# Fitting a nanobody to a bacterial sugar-activating enzyme

The target is 3-deoxy-manno-octulosonate cytidylyltransferase from the Bacteroidota/Chlorobiota group, an enzyme that activates the sugar Kdo for lipopolysaccharide synthesis. The binder is a nanobody. Both the structures and the binding outcomes here were computed; nothing was measured. Residues are numbered sequentially along each chain shown, not by an antibody scheme.

Target: MKFLGIIPARYASTRFPGKPLADMDGRPMIRRVYEQVIETVDRLYVATDDARIEAAVKAFGGEVVMTSEAHRSGTDRCHEACTKVGEEFDVVINIQGDEPFIRPQQIERLKECFSSPEVQIATLAKAFAKDGDFEATLFNPNTPKVVMNKNGDALYFSRSIIPYIRGKIHTEWLAQHVFYKHIGLYAYRADVLSKIARLPQSSLEQAESLEQLRWLENGYRIRVGITEQETIGIDTPDDMERAIAFLRSRAK

Starting design: QVKLEESGGGLVQAGGSLRLSCAASGRTFSIILEGWFRQTPGKERELVAAISSNGGFIHYADSVKGRFTISRDNAKSTVYLQMNSLKPEDTAVYYCAALLRRSAPDYWGPGTQVTVSS

Predicted structure:
Amino acid sequence: MKFLGIIPARYASTRFPGKPLADMDGRPMIRRVYEQVIETVDRLYVATDDARIEAAVKAFGGEVVMTSEAHRSGTDRCHEACTKVGEEFDVVINIQGDEPFIRPQQIERLKECFSSPEVQIATLAKAFAKDGDFEATLFNPNTPKVVMNKNGDALYFSRSIIPYIRGKIHTEWLAQHVFYKHIGLYAYRADVLSKIARLPQSSLEQAESLEQLRWLENGYRIRVGITEQETIGIDTPDDMERAIAFLRSRAK
Amino acid sequence: QVKLEESGGGLVQAGGSLRLSCAASGRTFSIILEGWFRQTPGKERELVAAISSNGGFIHYADSVKGRFTISRDNAKSTVYLQMNSLKPEDTAVYYCAALLRRSAPDYWGPGTQVTVSS
Repeated sequence: MKFLGIIPARYASTRFPGKPLADMDGRPMIRRVYEQVIETVDRLYVATDDARIEAAVKAFGGEVVMTSEAHRSGTDRCHEACTKVGEEFDVVINIQGDEPFIRPQQIERLKECFSSPEVQIATLAKAFAKDGDFEATLFNPNTPKVVMNKNGDALYFSRSIIPYIRGKIHTEWLAQHVFYKHIGLYAYRADVLSKIARLPQSSLEQAESLEQLRWLENGYRIRVGITEQETIGIDTPDDMERAIAFLRSRAK
Repeated sequence: QVKLEESGGGLVQAGGSLRLSCAASGRTFSIILEGWFRQTPGKERELVAAISSNGGFIHYADSVKGRFTISRDNAKSTVYLQMNSLKPEDTAVYYCAALLRRSAPDYWGPGTQVTVSS
């Protein structure tokens, strides 16, 4: 089975313009992501619409594919990149360019989902800690939650807490049930990617601001691999600047 | 809030080894990065090593590369600094620090003394 890694990257961002090029201790963020995952896939490309990102990737010896600036999602950019690579692959892995702390083991866990030939789309989840702070973990709408059937296929994703625990106050919920945090890393069979890339935005997707709901709403199955690795994203320019400052040597 | 507590410091002969531990408690899910810093009297604190909360990013100061190893045990919320081939210039107070998301102040441990005798 051949795996293609695609790192979609845009310069334009509402939260952090130029984030893929943000310096992390002398190296651009996109380089750190690239280096973390290069050995987990058979081929790896950055897919971008911006000449500055293309130049940065070429400068560190990485592979890059130029894609349309009209794309509204990383999924669409991954699909175009896949069609432009002149080689056939069984599975395409969408690796977010703003995850410099991604671990190779997360990619390997995602790949394991495709040992089942019926798997169309795969993603990851991690159990919330039982002793976690409810307010800062489970209640956080920026962290999507997922519920699965007995085969490990997603039933639903939501920014709300799912499932509801009847008869208990919210502070008791983590002790009562194993809740799952969605980890926004995806892989698709190449033929499935071409189909889902053609789908219009859906009602649930718009309501939750979760792209994967478009696929569920249209009847695609999403296998959820369970991982023990935490995923840490840097969500704001301020946190990125603070991380960079934290990592600088302070010789004076 | 997060609380950091170092242990493992002490007196060691040049060429020897020490292992520092930093136990984190409280809202550890907010941690982006943890690191070891060191300070000698009259100088600014300097970064020694850093690790991301998922262990996927590791960085060392040039002065310790190849001699020190940072690692973490997520089950224990503990970060380790294995210090080998110690030199007298490694003598310092070693601080564990954590960077938290959402503009929270950086958290620091109280520090542990490492003294390397010639």

In its modelled pose, the starting design sat against a target helix carrying Arg242, Ala243, Phe246 and Leu247, and against nearby loops. Leu33 in CDR1 and Leu99 in CDR3 covered the greasy face of that helix. Phe57 in CDR2 lay against the target's Phe101 and Leu247, while Asn54, also in CDR2, hydrogen-bonded to the backbone of Glu230. Charge pairs framed the site: the binder's Arg27 with Asp133, Arg101 with Asp235, and Asp106 with Arg242.

## Phe57Trp/Arg101Lys/Arg102Leu

With this triple swap, recognition of the target was predicted to improve, and the mutant became the working design. In CDR2, Trp57 kept the contacts with the target's Phe101 and Leu247 and added Ile232, probably because its aromatic surface is larger. In CDR3, Lys101 kept the salt bridge to Asp235 but lost a hydrogen bond to Gly233's backbone. Leu102 gave up a backbone hydrogen bond to Asp239 and touched Ala136 instead.

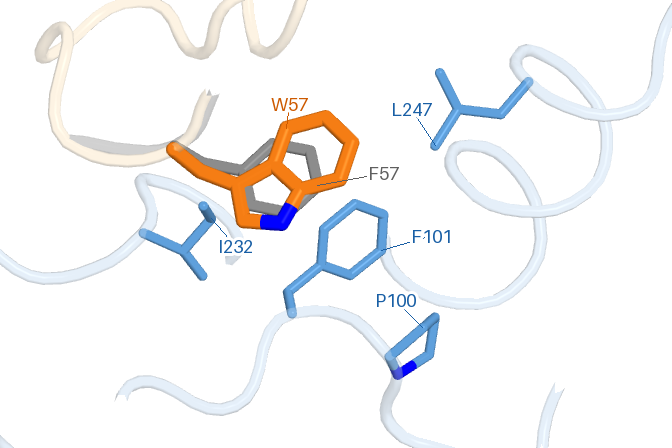
Phe57Trp beside the target's Pro100, Phe101, Ile232 and Leu247, with the old binder laid onto the new pose (old side chain gray, new orange, target blue). Each close-up shows one of several predicted models, with close polar atoms joined by dashes; the text counts only contacts that most of the models share.

## Gly56Ser/Leu99Tyr/Asp106Ser

The likely effect of this mutant was a much weaker predicted binding, so the working design stood. Gly56 in CDR2 had made a backbone hydrogen bond to the target's Arg103. In CDR3, Leu99 had covered Arg242, Ala243 and Phe246, and Asp106 had rested on Phe246. The model found no settled placement for the mutant. Tyrosine's polar hydroxyl may have suited the greasy helix face poorly, but the three swaps cannot be separated.

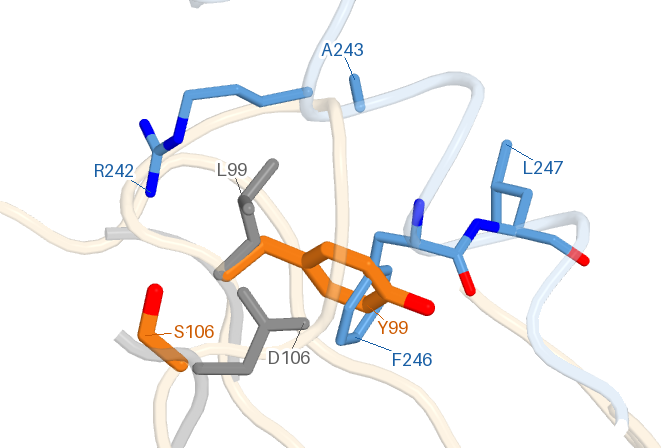
Leu99Tyr and Asp106Ser near the target's Arg242, Ala243, Phe246 and Leu247, with the variant laid onto the earlier design's pose.

## Ile32Tyr/Trp57Phe/Leu102Ser

What this mutant was computed to do to binding, relative to the working design, was reduce it severely; it was dropped. Ile32 in CDR1 had touched the target's Asp239, Trp57 had spanned Phe101, Ile232 and Leu247, and Leu102 in CDR3 had met Ala136. None of the replacements could be placed reliably. Phenylalanine's smaller ring may have covered less of the site, though the other swaps could share the blame.

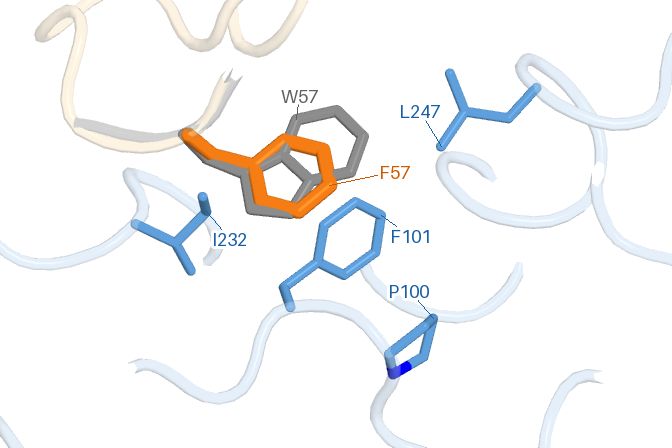
Trp57Phe near the target's Pro100, Phe101, Ile232 and Leu247, with the variant laid onto the earlier design's pose.

## Leu33Ile/Leu100Ile/Ala104Thr

With these swaps, recognition was predicted to deteriorate greatly, and the working design was kept. Leu33 in CDR1 had lain against the target's Phe101, Ala243, Phe246 and Leu247. Leu100 and Ala104 in CDR3 had each reached Arg242 through their backbones. Isoleucine is as greasy as leucine, and the backbone bonds did not depend directly on the side chains, so the contacts don't explain so large a loss.

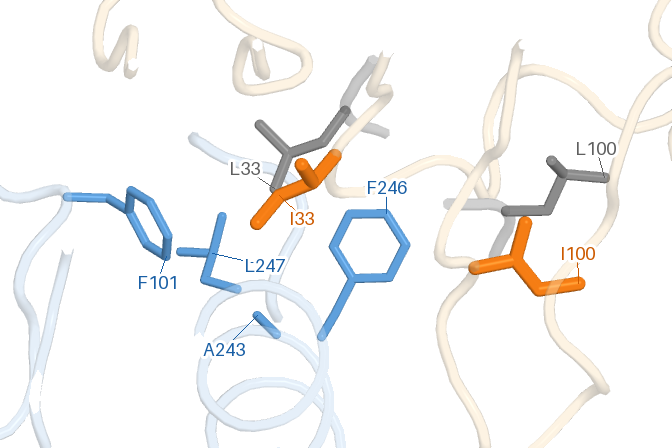
Leu33Ile and Leu100Ile near the target's Phe101, Ala243, Phe246 and Leu247.

## Ile32Trp/Leu100Phe

The likely effect of this double swap was that predicted binding became weaker, and it went no further. The old Ile32 had touched the target's Asp239, and Leu100 had made its backbone hydrogen bond to Arg242. The mutant's own contacts could not be read with confidence. Both new side chains are bulkier, so crowding is a reasonable suspicion, but no more than that.

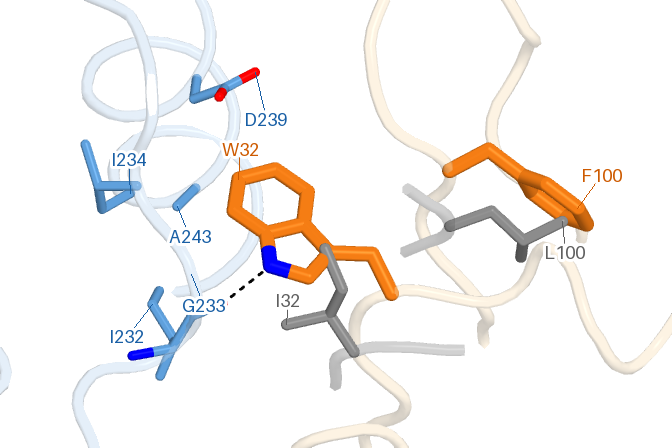
Ile32Trp and Leu100Phe near the target's Ile232, Gly233, Ile234, Asp239 and Ala243.

## Ile58Thr/Leu102Gly/Ser103Glu

What this mutant was predicted to do to binding was improve it, and it became the working design. In CDR3, Gly102 lost the contact with the target's Ala136 but made backbone hydrogen bonds to Asp239 and Arg242. Those bonds may have helped, since glycine has no side chain to get in the way. Glu103 gave up serine's hydrogen bond to Asp238, and position 58 in CDR2 had no steady target contact before or after. Elsewhere, framework Leu47 gained a contact with Asp25.

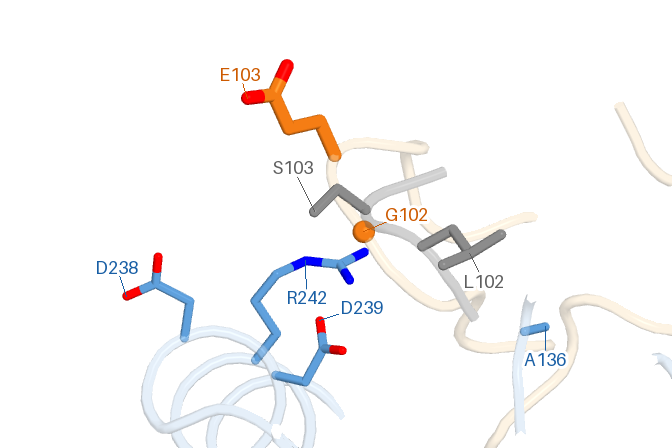
Leu102Gly and Ser103Glu near the target's Ala136, Asp238, Asp239 and Arg242.

## Trp57Leu/Asp106Asn

With this pair of swaps, recognition was predicted to fall sharply, leaving the working design in place. Trp57 had covered the target's Met24, Phe101, Ile232 and Leu247, and Asp106 had formed a salt bridge with Arg242. The mutant had no dependable pose. Leucine is greasy but smaller than tryptophan and not aromatic, which may have cost contact; asparagine also removed a charge, and the pair does not show which mattered.

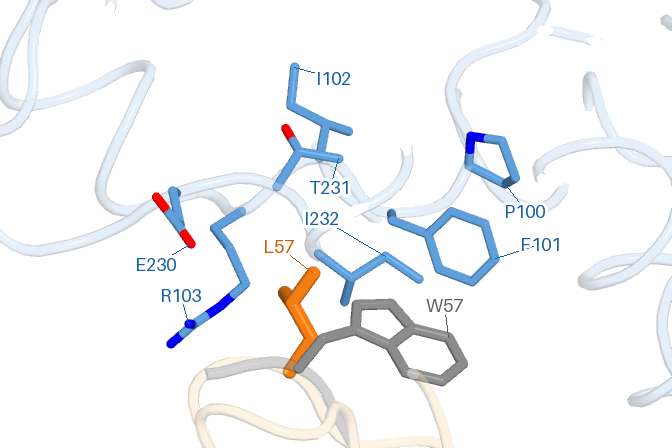
Trp57Leu near the target's Phe101, Arg103, Glu230 and Ile232, with the variant laid onto the earlier design's pose.

## Ile32Asp/His59Trp/Asp106Trp

The likely effect of this mutant was a far weaker predicted binding, and it was set aside. Ile32 had rested on the target's Ile232, His59 in CDR2 had hydrogen-bonded to Asp25, and Asp106 had paired with Arg242. The replacements had no trustworthy placement. Aspartate puts a negative charge where a greasy side chain had met another, a likely penalty, although the two tryptophans may also have contributed.

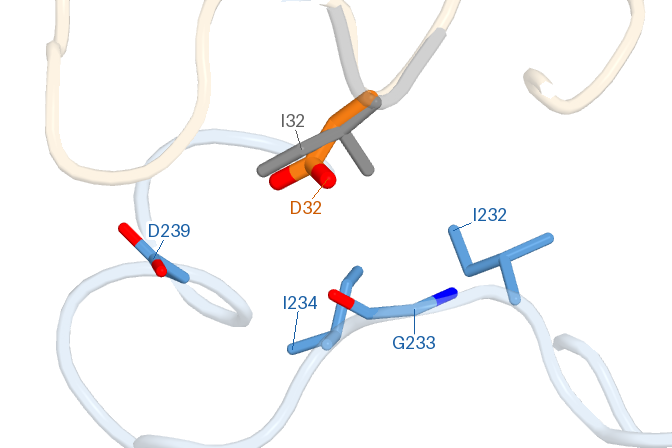
Ile32Asp near the target's Ile232, Gly233, Ile234 and Asp239, with the variant laid onto the earlier design's pose.

## Gly35Asp/Leu100Phe/Asp106Val

What this mutant was computed to do to binding was weaken it drastically, so the working design remained. Gly35, at the end of CDR1, had only grazed the target's Phe246; Leu100 had held Arg242 through its backbone, and Asp106 through a salt bridge. No new contacts could be assigned. A charged side chain at position 35, close to Phe246, is one plausible problem among three changes.

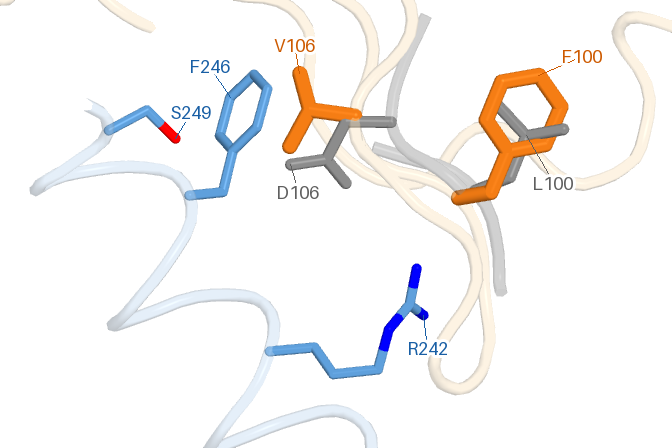
Leu100Phe and Asp106Val near the target's Arg242, Phe246 and Ser249, with the variant laid onto the earlier design's pose.

## Asn54Glu/Trp57Asp

With both CDR2 swaps made, recognition was predicted to deteriorate badly, and neither was carried forward. Asn54 had brushed the target's Glu230 and Thr231, while Trp57 had covered Met24, Phe101, Ile232 and Leu247. The mutant's pose was too uncertain to interpret. Aspartate is small and charged, a poor substitute for an aromatic on this largely greasy patch, though Glu54 may have hurt too.

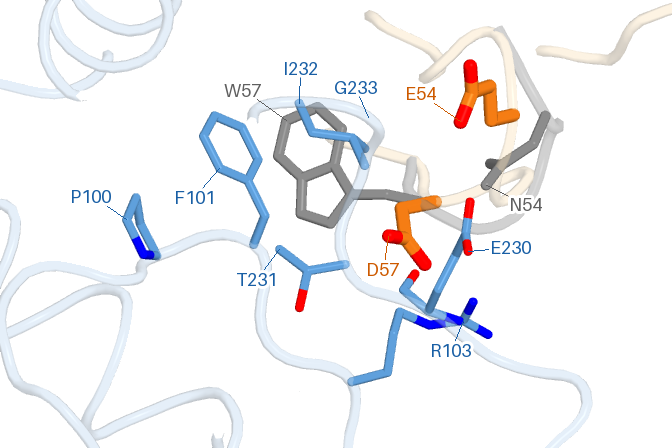
Asn54Glu and Trp57Asp near the target's Phe101, Arg103, Glu230 and Ile232, with the variant laid onto the earlier design's pose.

## Ser52Pro/Asn54Glu/Asp106Leu

The likely effect of this mutant was that predicted binding became much weaker, and the working design was unchanged. Ser52 in CDR2 had touched the target's Ile232, Asn54 had skimmed Glu230 and Thr231, and Asp106 had paired with Arg242. The model offered no reliable new arrangement. Glu54 would bring a negative charge towards the target's Glu230, so repulsion may be part of the answer.

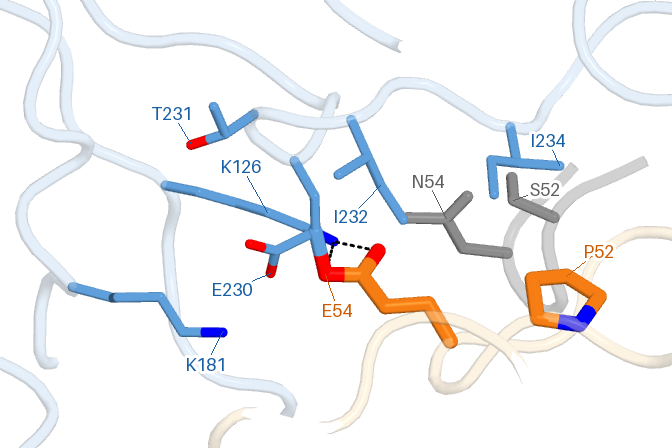
Ser52Pro and Asn54Glu near the target's Lys126, Lys181, Glu230, Thr231 and Ile232.

## Gly35Tyr/Ala98Trp/Leu100Trp

What this mutant was predicted to do to binding was reduce it heavily, and it was discarded. Gly35 and Ala98 had made only light contact with the target's Phe246, and Leu100 had used its backbone to reach Arg242. The new contacts could not be resolved. Three large aromatics had replaced smaller residues, so crowding is the simplest guess.

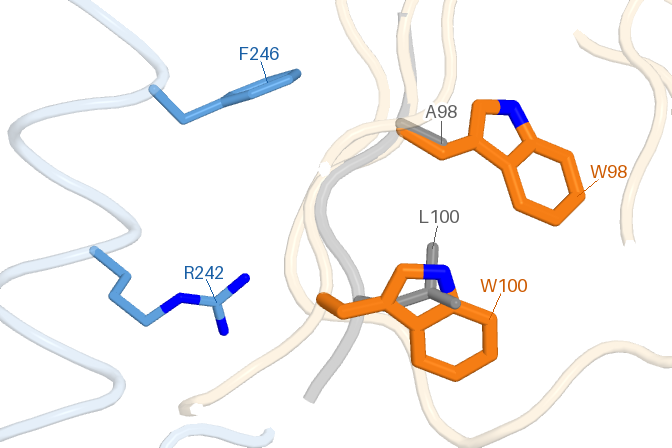
Ala98Trp and Leu100Trp near the target's Arg242 and Phe246, with the variant laid onto the earlier design's pose.

## Leu33Trp/Ala97Gly/Leu100Gln

With these swaps, recognition was predicted to deteriorate greatly, and the working design held. Here the nanobody moved to a different pose. Leu33 had covered the target's Ile232, Ala243, Phe246 and Leu247; Trp33 instead hydrogen-bonded to Arg15's backbone and rested on Pro17. Positions 97 and 100 in CDR3 lost their contacts with Phe246 and Arg242. Tryptophan may have been too bulky for leucine's place.

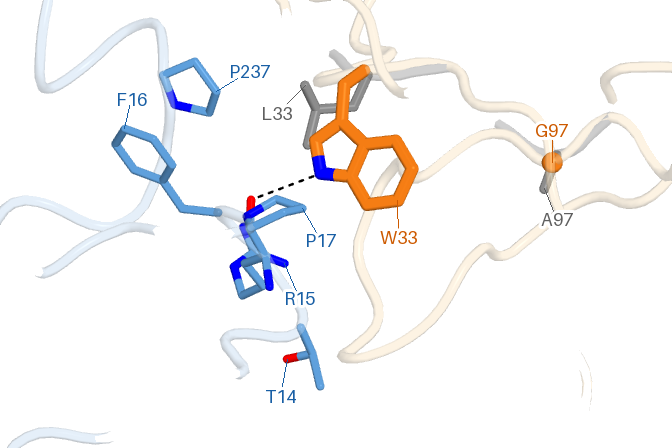
Leu33Trp and Ala97Gly with the target's Arg15, Phe16, Pro17 and Pro237, the old binder laid onto the new pose.

## Leu33Phe/Ala97Gly/Gly102Pro

The likely effect of this mutant was a far weaker predicted binding, and none of its swaps was kept. Leu33 had covered the target's Ile232, Ala243, Phe246 and Leu247, Ala97 had touched Phe246, and Gly102 had made backbone hydrogen bonds to Asp239 and Arg242. No firm pose emerged. Proline is far more rigid than glycine and may have disturbed those bonds, but Phe33 is an equally open suspect.

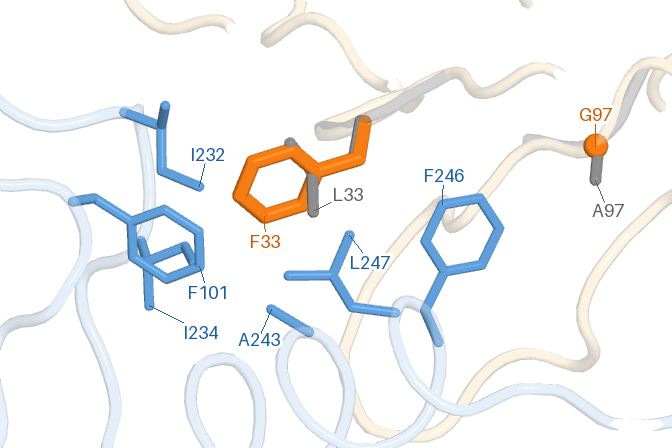
Leu33Phe and Ala97Gly near the target's Ile232, Ala243, Phe246 and Leu247, with the variant laid onto the earlier design's pose.

## Glu34Met/Trp57Phe/Ala104Pro

What this mutant was computed to do to binding was weaken it, so the working design stayed. Phe57 kept the target's Phe101 and Leu247 and gained Arg32, but lost Met24 and Ile232, perhaps because its ring is smaller. Pro104 lost alanine's backbone hydrogen bond to Arg242, and Gly56 lost its own to Arg103. Position 34 in CDR1 merely grazed Phe246 throughout. New contacts from Phe29, Ser52 and Asn54 evidently did not compensate.

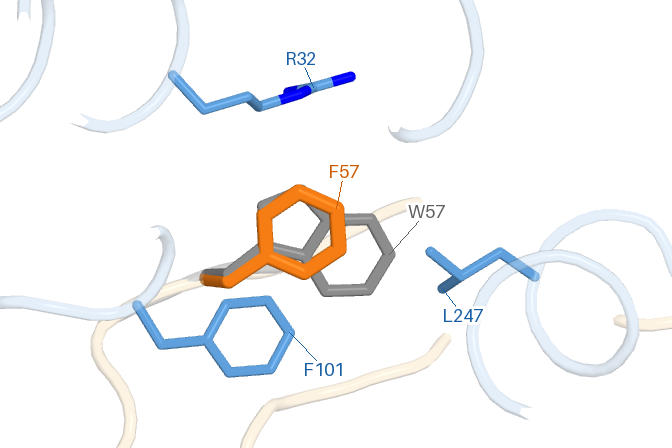
Trp57Phe near the target's Arg32, Phe101 and Leu247, with the old binder laid onto the new pose.

## Leu99Pro/Leu100Ala/Gly102Glu

With this CDR3 triple swap, recognition was predicted to deteriorate, and the working design was retained. Pro99 still met the target's Phe246 but lost Arg242 and Ala243, plausibly because it offers less greasy surface than leucine. Ala100 lost its backbone hydrogen bond to Arg242; Glu102 kept the one to Arg242 but lost that to Asp239. These losses came together, so none can be ranked.

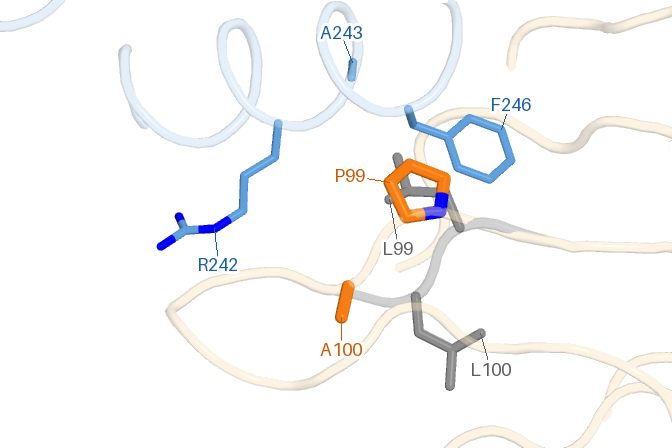
Leu99Pro and Leu100Ala near the target's Arg242, Ala243 and Phe246.

## Ser53Gly/Asp106Asn

The likely effect of this double swap was a stronger predicted binding, and the mutant became the working design. Position 53 in CDR2 had no steady target contact before or after. Asn106 exchanged the salt bridge with the target's Arg242 for contact with Phe246, and Asn54 settled against Glu230. Yet the backbone hydrogen bonds to Arg242 from positions 100, 102 and 104 disappeared, so the contacts alone don't explain the gain.

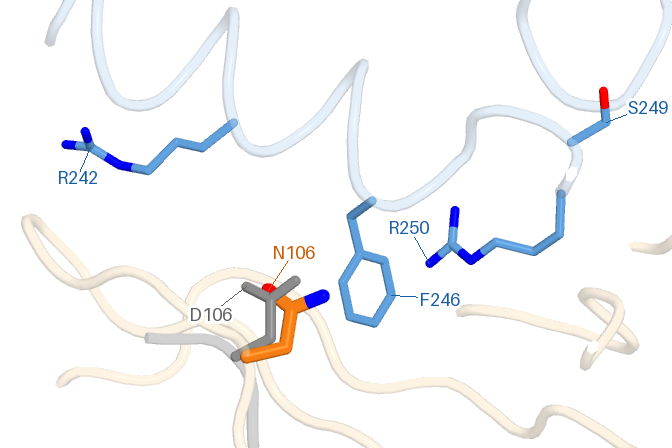
Asp106Asn near the target's Arg242, Phe246, Ser249 and Arg250.

## The final design

That last mutant was the overall best, with predicted binding far stronger than the starting design's. Its modelled interface carries moderate confidence.

Final design: QVKLEESGGGLVQAGGSLRLSCAASGRTFSIILEGWFRQTPGKERELVAAISGNGGWTHYADSVKGRFTISRDNAKSTVYLQMNSLKPEDTAVYYCAALLKGEAPNYWGPGTQVTVSS

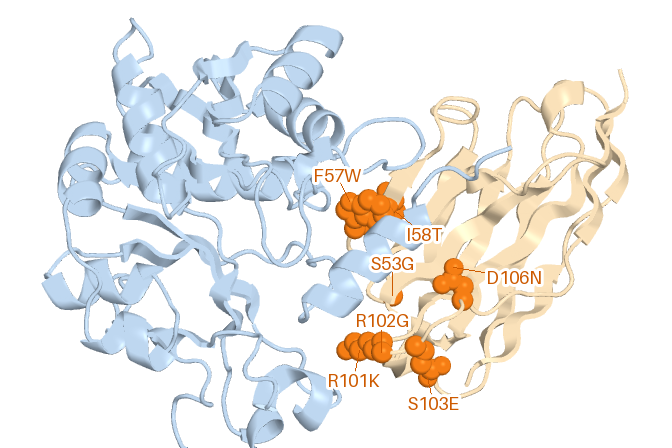
The whole final complex, with the target pale blue, the binder pale orange and the side chains that differ from the start shown as orange spheres.

## What this target wants from a binder

The predictions favor a greasy core against the target's Ala243, Phe246 and Leu247, built from Leu33 and Leu99. Every replacement tried at either position came with a predicted loss. Position 57 favors a large aromatic, tryptophan above all, over Phe101 and Leu247; phenylalanine, leucine and aspartate all appeared in mutants predicted to bind less well than the working design. Ile32 is best left greasy and modest in size.

Around that core, polar contacts matter. Asn54 suits the Glu230 and Thr231 edge, where glutamate fared badly twice. Gly56 and Gly102 offer backbone hydrogen bonds to Arg103 and Asp239, and serine at 56, or proline or glutamate at 102, came with predicted losses. Leu100 also looks worth keeping, though its side chain's role is unclear. At position 106, asparagine appeared in both a losing and a winning mutant, so its partners matter; serine, valine, leucine and tryptophan appeared only in losing ones.

The predictions therefore advise against charge in the greasy patch, added bulk in CDR1 or CDR3, and proline in the contact loops. Since every mutant combined swaps, these remain leanings about positions, not proven effects of single residues.